Side chain edits in a minibinder against a TetR/AcrR family regulator

The surface this minibinder covers is almost entirely helical, with a stretch rich in alanine and glycine bordered by charged and polar side chains. It belongs to a bacterial TetR/AcrR family transcriptional regulator. The binder, 89 residues long, meets it with an N-terminal loop and two helices.

Target sequence: MARPREFDRDAALEKALRVFWAKGFAATSTDDLREAMGIGRQSLYSAFGDKRTLYLEALDTYQQRTNTGHVKRLSAPASPIRGIEDLLVGLVSEDDCERTLGCMGVGSVGEFGVTDPEINARRGAASAALGRRIFERVLDGQRSGEINPALDAEETASFIQMTMTGLQVAARGGANASDLKAMARFATQRLKP

Starting binder: GYRSIFFNLEGDQVDIKTELEIEHAREQLKQLQKSPATEDTQSDVELLIPEVDYFLEFGNKDNKENIRKLEEIRRKLRERLAEIRRARQ

Co-folded model of the target and the binder:
């Protein structure tokens, strides 16, 4: 009997995810992946397929994990505007190394744009789902009086997501945590009546 | 409804994107049906439903086969969500 995968598949995927998160798809070599994952070439192929298939699985895992965290922060406070503030402030990792990784989803937009339909659809669908949850929270805040009722709710949700993107790009560019948190709070203040 | 400015489902690629979502959502549903009934599994189902809903709301309304497939996936996700909620009581 051949020796199948004698490695923790989930741990290996996590290692690959962090390499892709830091370097992107094109700059990551198969050797980078094998070294980080601690597995051989045959194990990589048999467990994950090729580099692109592994990247897609890593991107899915990243998006599911991060969106779950985003929605938890958004929804935890009873106050809708506090939820939006916590969503934005919570993007800012206290860990300098993790913060400069930015967002793998945003990175995939920069690297692929619309040229790969599967990556575009995966990232876009996840983004739209998060956007709907933000939109619903904005509506809640308008009904409660915490958020300016004159604002267009769809545009406000889009503004919040653009702010998330901007914070994550700035973080990858080396912006410090205190400045990013200040900008998150500034953005939230714009929503008040 | 909520139309995302970050994800365009209009134009020539709408059916391709929808078919890729159907394949992805079916794979995720299979995995979620096997997963333990935990808070994390519940959250994953709760996030996948609006992904499917987005394609139903903004996708190609003339492609009846894709609509039927998306509706079936949504029904099964809702059933799984109900199962998880009952198990976690």
């Amino acid at each position: 009997m051949a020796r199948p995968r004698e490695f923790d598949r989930d741990a290996a995927l996590e290692k690959a995810l962090r390499v892709f998160w830091a370097k992107g798809f094109a700059a990551t070599s198969t050797d980078d992946l094998r070294e980080a994952m601690g597995i051989g070439r045959q194990s990589l192929y048999s467990a994950f397929g090729d580099k692109r298939t592994l990247y897609l699985e890593a991107l899915d895992t990243y998006q599911q994990r991060t969106n779950t965290g985003h929605v938890k922060r958004l929804s935890a406070p009873a106050s809708p505007i506090r939820g939006i503030e916590d969503l934005l402030v919570g993007l800012v990792s206290e860990d300098d190394c993790e913060r400069t990784l930015g967002c793998m989803g945003v990175g995939s937009v920069g690297e692929f744009g619309v040229t790969d339909p599967e990556i575009n659809a995966r990232r876009g669908a996840a983004s739209a789902a998060l956007g709907r949850r933000i939109f619903e929270r904005v509506l809640d805040g308008q009904r409660s009086g915490e958020i300016n009722p004159a604002l267009d709710a769809e545009e406000t949700a889009s503004f919040i997501q653009m702010t998330m993107t901007g914070l994550q790009v700035a973080a990858r560019g080396g912006a410090n945590a205190s400045d990013l948190k200040a900008m998150a709070r500034f953005a939230t203040q714009r929503l008040k009546p | 409804g909520y139309r995302s400015i970050f994800f365009n489902l209009e134009g020539d690629q709408v059916d391709i994107k929808t078919e890729l979502e159907i394949e992805h959502a079916r794979e995720q549903l299979k995995q979620l049906q096997k997963s333990p009934a935990t808070e994390d599994t519940q959250s994953d189902v709760e996030l996948l439903i609006p992904e499917v809903d987005y394609f139903l709301e903004f996708g190609n309304k003339d492609n009846k086969e894709n609509i039927r497939k998306l509706e079936e996936i949504r029904r099964k996700l809702r059933e799984r969500l109900a199962e998880i909620r009952r198990a976690r009581q």

All structures and outcomes here come from computational prediction, and none has been confirmed by experiment. Each step edits the best binder so far, called the parent, and is compared with it.

Step 1, E57Y in helix 2, comes out behind in the prediction. The glutamate forms a salt bridge with target R132, which a neutral tyrosine cannot replace. That may be why the variant has no reliable placement on the target.

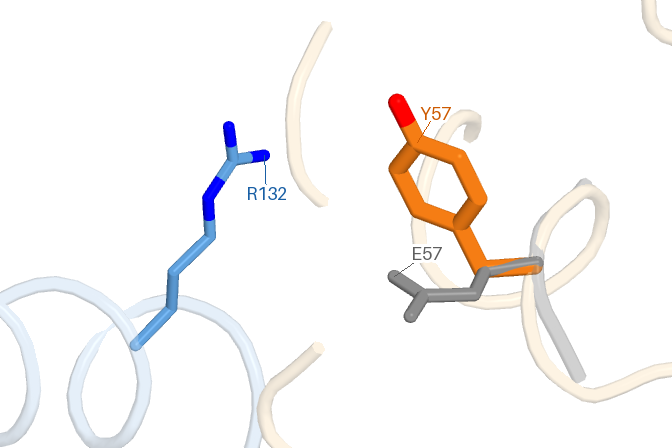
E57Y beside target R132, with the old side chain in gray, the new one in orange and the target residue in blue. The close-ups each come from a single predicted structure, whose polar contacts are dashed; the text follows the consensus of the predictions, so the two can differ.

Step 2 makes I5T in the loop, a large predicted loss. The isoleucine rests against target S158, while the threonine variant's position is uncertain. A smaller, more polar side chain probably weakens the loop's packing.

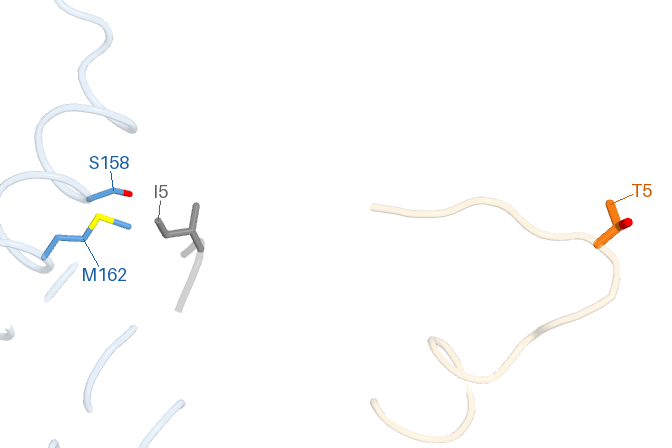
I5T laid onto the parent's pose, near target S158 and M162.

In step 3, P50L in helix 2 ranks far higher. Proline touches only target A129, whereas leucine also lies against R132 and R133, and nearby binder D40 gains a salt bridge to target K72. Leucine plausibly suits the hydrocarbon stems of the arginines, and removing proline may also steady the helix. This variant becomes the parent.

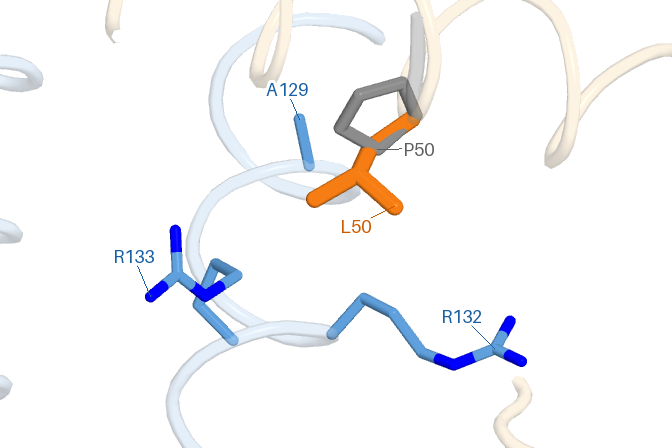
P50L with target A129, R132 and R133.

Step 4 is E51K, also in helix 2, and predicted affinity is much lower. The glutamate sits against target A125 and A126, and with lysine no dependable complex emerges. Alanines carry no charge, so these contacts do not explain the cost of the reversal.

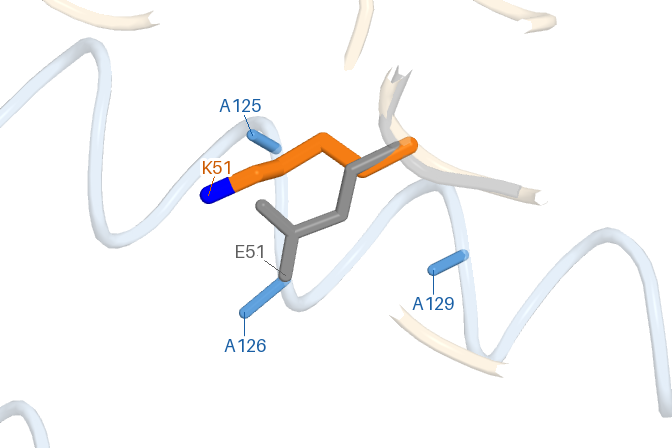
E51K overlaid on the parent's pose, with target A125, A126 and A129.

Step 5, the loop edit R3M, falls far behind in the prediction. The arginine has a backbone hydrogen bond with target E154, and the variant cannot be placed with confidence. Methionine has the same backbone, so the cause may instead be the loss of positive charge near that glutamate.

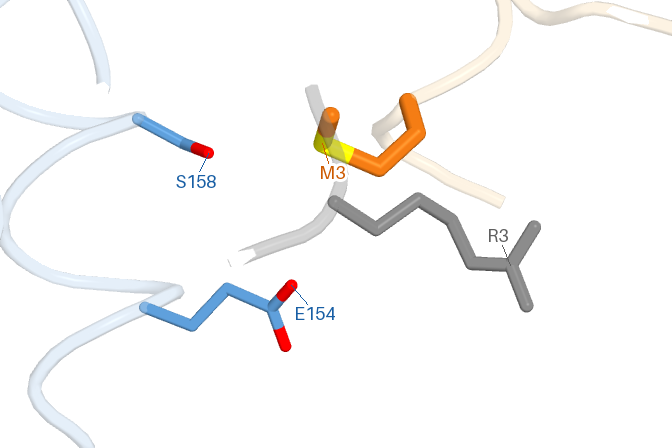
R3M laid onto the parent's pose, near target E154 and S158.

Step 6 brings L20F to helix 1, for a predicted gain. Both side chains cover target P117 and E118, but the broad ring may fit them better. Binder I16 now reaches target P117 and binder F7 meets target N120, although binder Q28 loses its hydrogen bond to target Q64. The edit is carried forward.

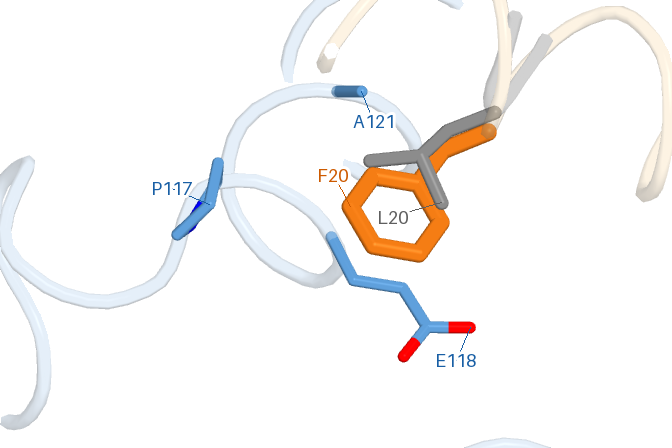
L20F with target P117, E118 and A121.

Step 7 combines I5T, F6W and L50V, and ranks far lower. In the parent, I5 contacts target S158, F6 lies against target Q161 and M162, and L50 spans target A129, R132 and R133. The variant has no clear binding mode. I5T was costly alone and could account for this, so the bulkier tryptophan and shorter valine cannot be judged separately.

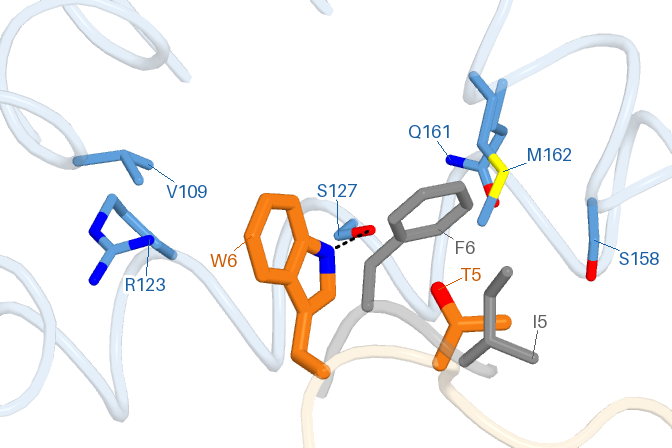
F6W and I5T among target V109, R123, S127, S158, Q161 and M162.

With I16V in helix 1, step 8 comes out about level. Valine touches target P117 just as isoleucine does, which suggests the extra carbon adds little. The parent keeps I16.

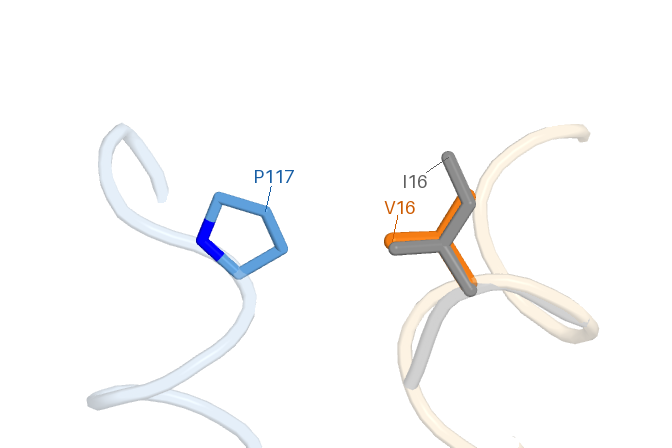
I16V beside target P117.

Step 9 tries F20A, and predicted affinity drops sharply. With the ring over target P117 and E118 cut back to a methyl group, the binder's placement becomes unreliable. Phenylalanine leads leucine and alanine trails far behind phenylalanine, so this position appears to reward a large hydrophobic surface.

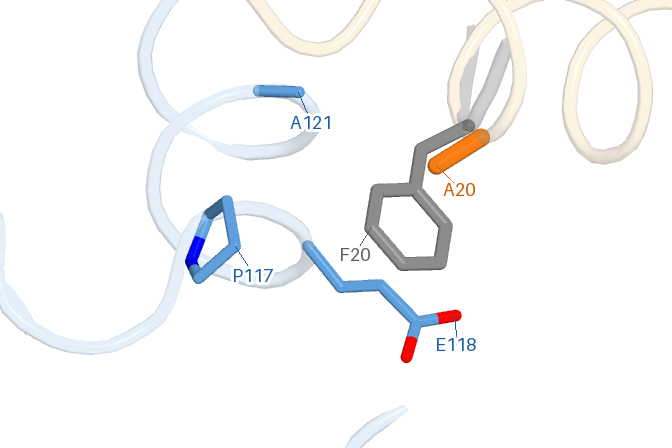
F20A overlaid on the parent's pose, with target P117, E118 and A121.

In step 10, S43L in helix 2 comes out ahead in the prediction. Serine only grazes target T68 and V71, while leucine settles against T68 and K72, probably using the threonine's methyl group and the lysine's carbon chain. That seems to outweigh the hydrogen bonds lost from binder F6 to target R123 and from binder H24 to target D60. L43 joins the parent.

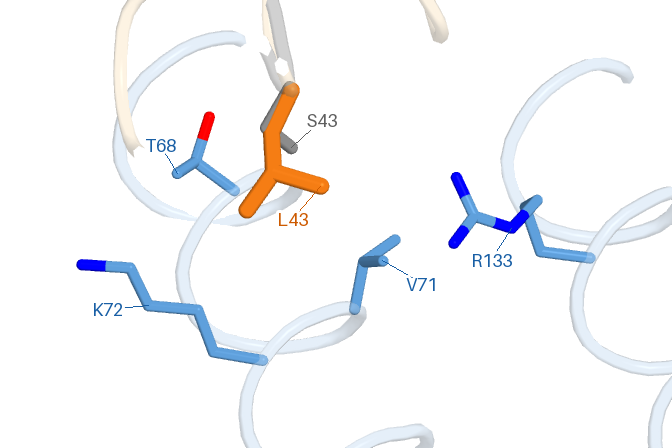
S43L with target T68, V71, K72 and R133.

Step 11 edits the next residue, D44E, and gives a large predicted loss. Aspartate hydrogen bonds to target Q64 and T68, but glutamate merely brushes T68. The binder's loop also loses some packing, and binder E21 gains a salt bridge to target R122 while nearing the like charge of target E118. Since the edit preserves charge, the extra length probably spoils the hydrogen bond geometry.

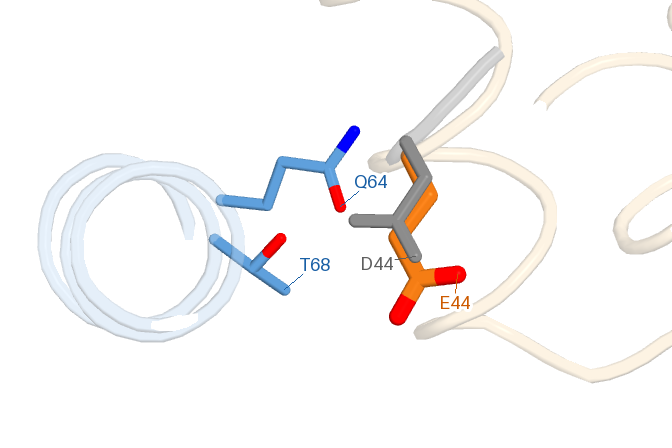
D44E beside target Q64 and T68.

Step 12, E46L in helix 2, ranks far below the parent. It removes a salt bridge to target R133 and leaves the modelled complex in doubt. Leucine does well against the same arginine from position 50, but position 46 seems to need the charge.

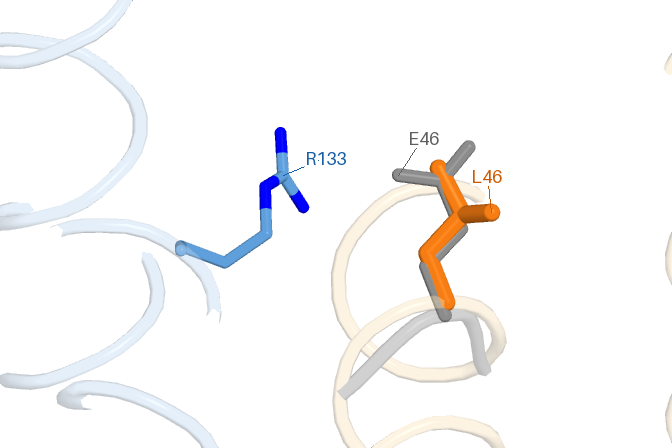
E46L laid onto the parent's pose, beside target R133.

Step 13 makes H24Y, D44A and E51Y together, and predicted affinity is much lower. The parent's H24 contacts target D60 and R122, its D44 bonds to target Q64 and T68, and its E51 rests on target A125. No convincing arrangement emerges for the variant. Alanine cannot supply those hydrogen bonds and the tyrosines may crowd the interface, but no single edit can be blamed.

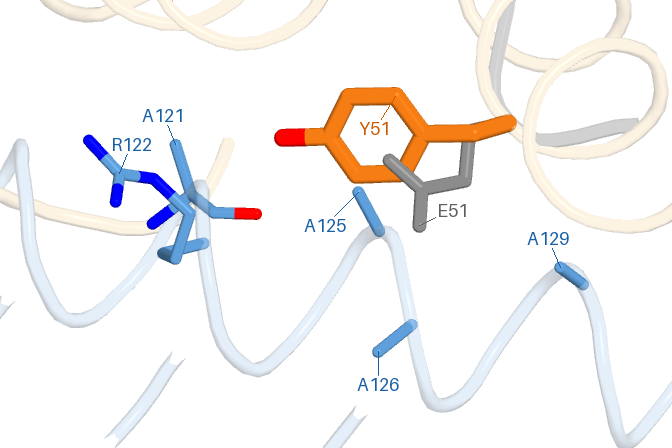
E51Y overlaid on the parent's pose, with target A121, R122, A125, A126 and A129.

Step 14 is L43F, a predicted loss. The ring keeps contact with target K72 but trades T68 for V71. With leucine ranking above both serine and phenylalanine, a medium-sized, branched side chain looks like the better fit, and L43 stays.

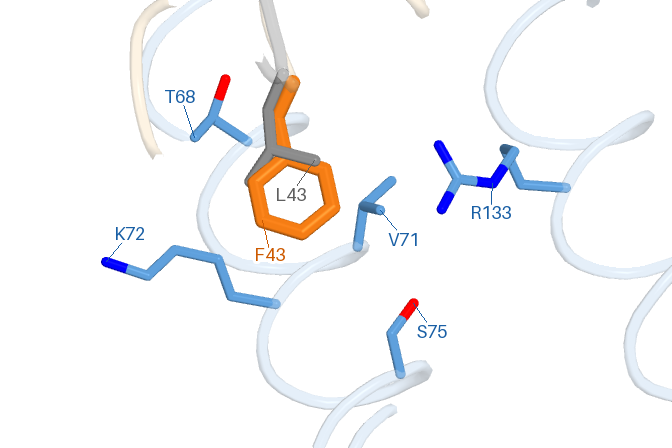
L43F with target T68, V71, K72, S75 and R133.

Step 15 combines E21F and Q31K in helix 1 with D44Q in helix 2, and ranks higher. F21 packs against target A125, which the glutamate hardly reaches. K31 skims target E57, where Q31 has no steady partner, and Q44 only lightly touches target Q64 and T68, giving up the aspartate's hydrogen bonds. A ring covering an alanine is a plausible benefit, but none of these edits is tested alone. The result does show that the bonds from position 44 are dispensable in this combination. All three edits are kept.

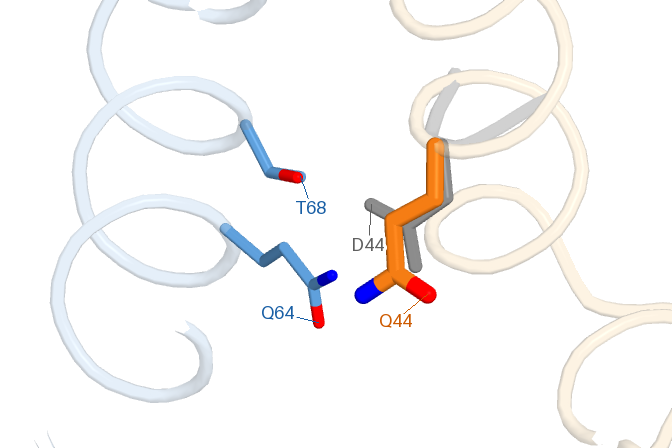
D44Q beside target Q64 and T68.

That variant is the best of the series. It carries L20F, E21F, Q31K, S43L, D44Q and P50L, ranks far above the start, and has a confidently predicted interface.

Final binder: GYRSIFFNLEGDQVDIKTEFFIEHAREQLKKLQKSPATEDTQLQVELLILEVDYFLEFGNKDNKENIRKLEEIRRKLRERLAEIRRARQ

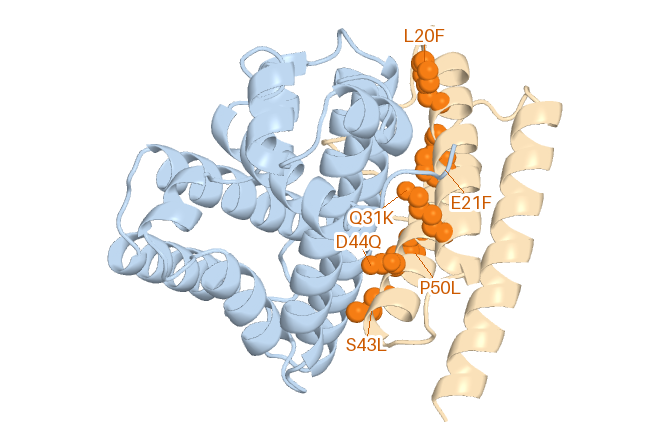
The final complex, with the target in pale blue, the binder in pale orange and side chains that differ from the start as orange spheres.

Against this target, the predictions favor hydrophobic side chains sized to their sites. On the binder's helices, that means leucine at 50 against target A129, R132 and R133, phenylalanine at 20 over target P117 and E118, and leucine at 43 against target T68 and K72. Binder F21, K31 and Q44 are favored as a set. In the loop, isoleucine at 5 is preferred to threonine, while the aromatic Y2, F6 and F7 provide packing that no edit tests in isolation.

The predictions also favor keeping several binder charges: R3 near target E154, E46 paired with target R133, E51 over the alanine-rich stretch and, at least in the starting design, E57 paired with target R132. They argue against neutralizing those salt bridges, reversing the charge at 51 or lengthening D44 to glutamate, and against proline at 50, alanine at 20 and phenylalanine at 43.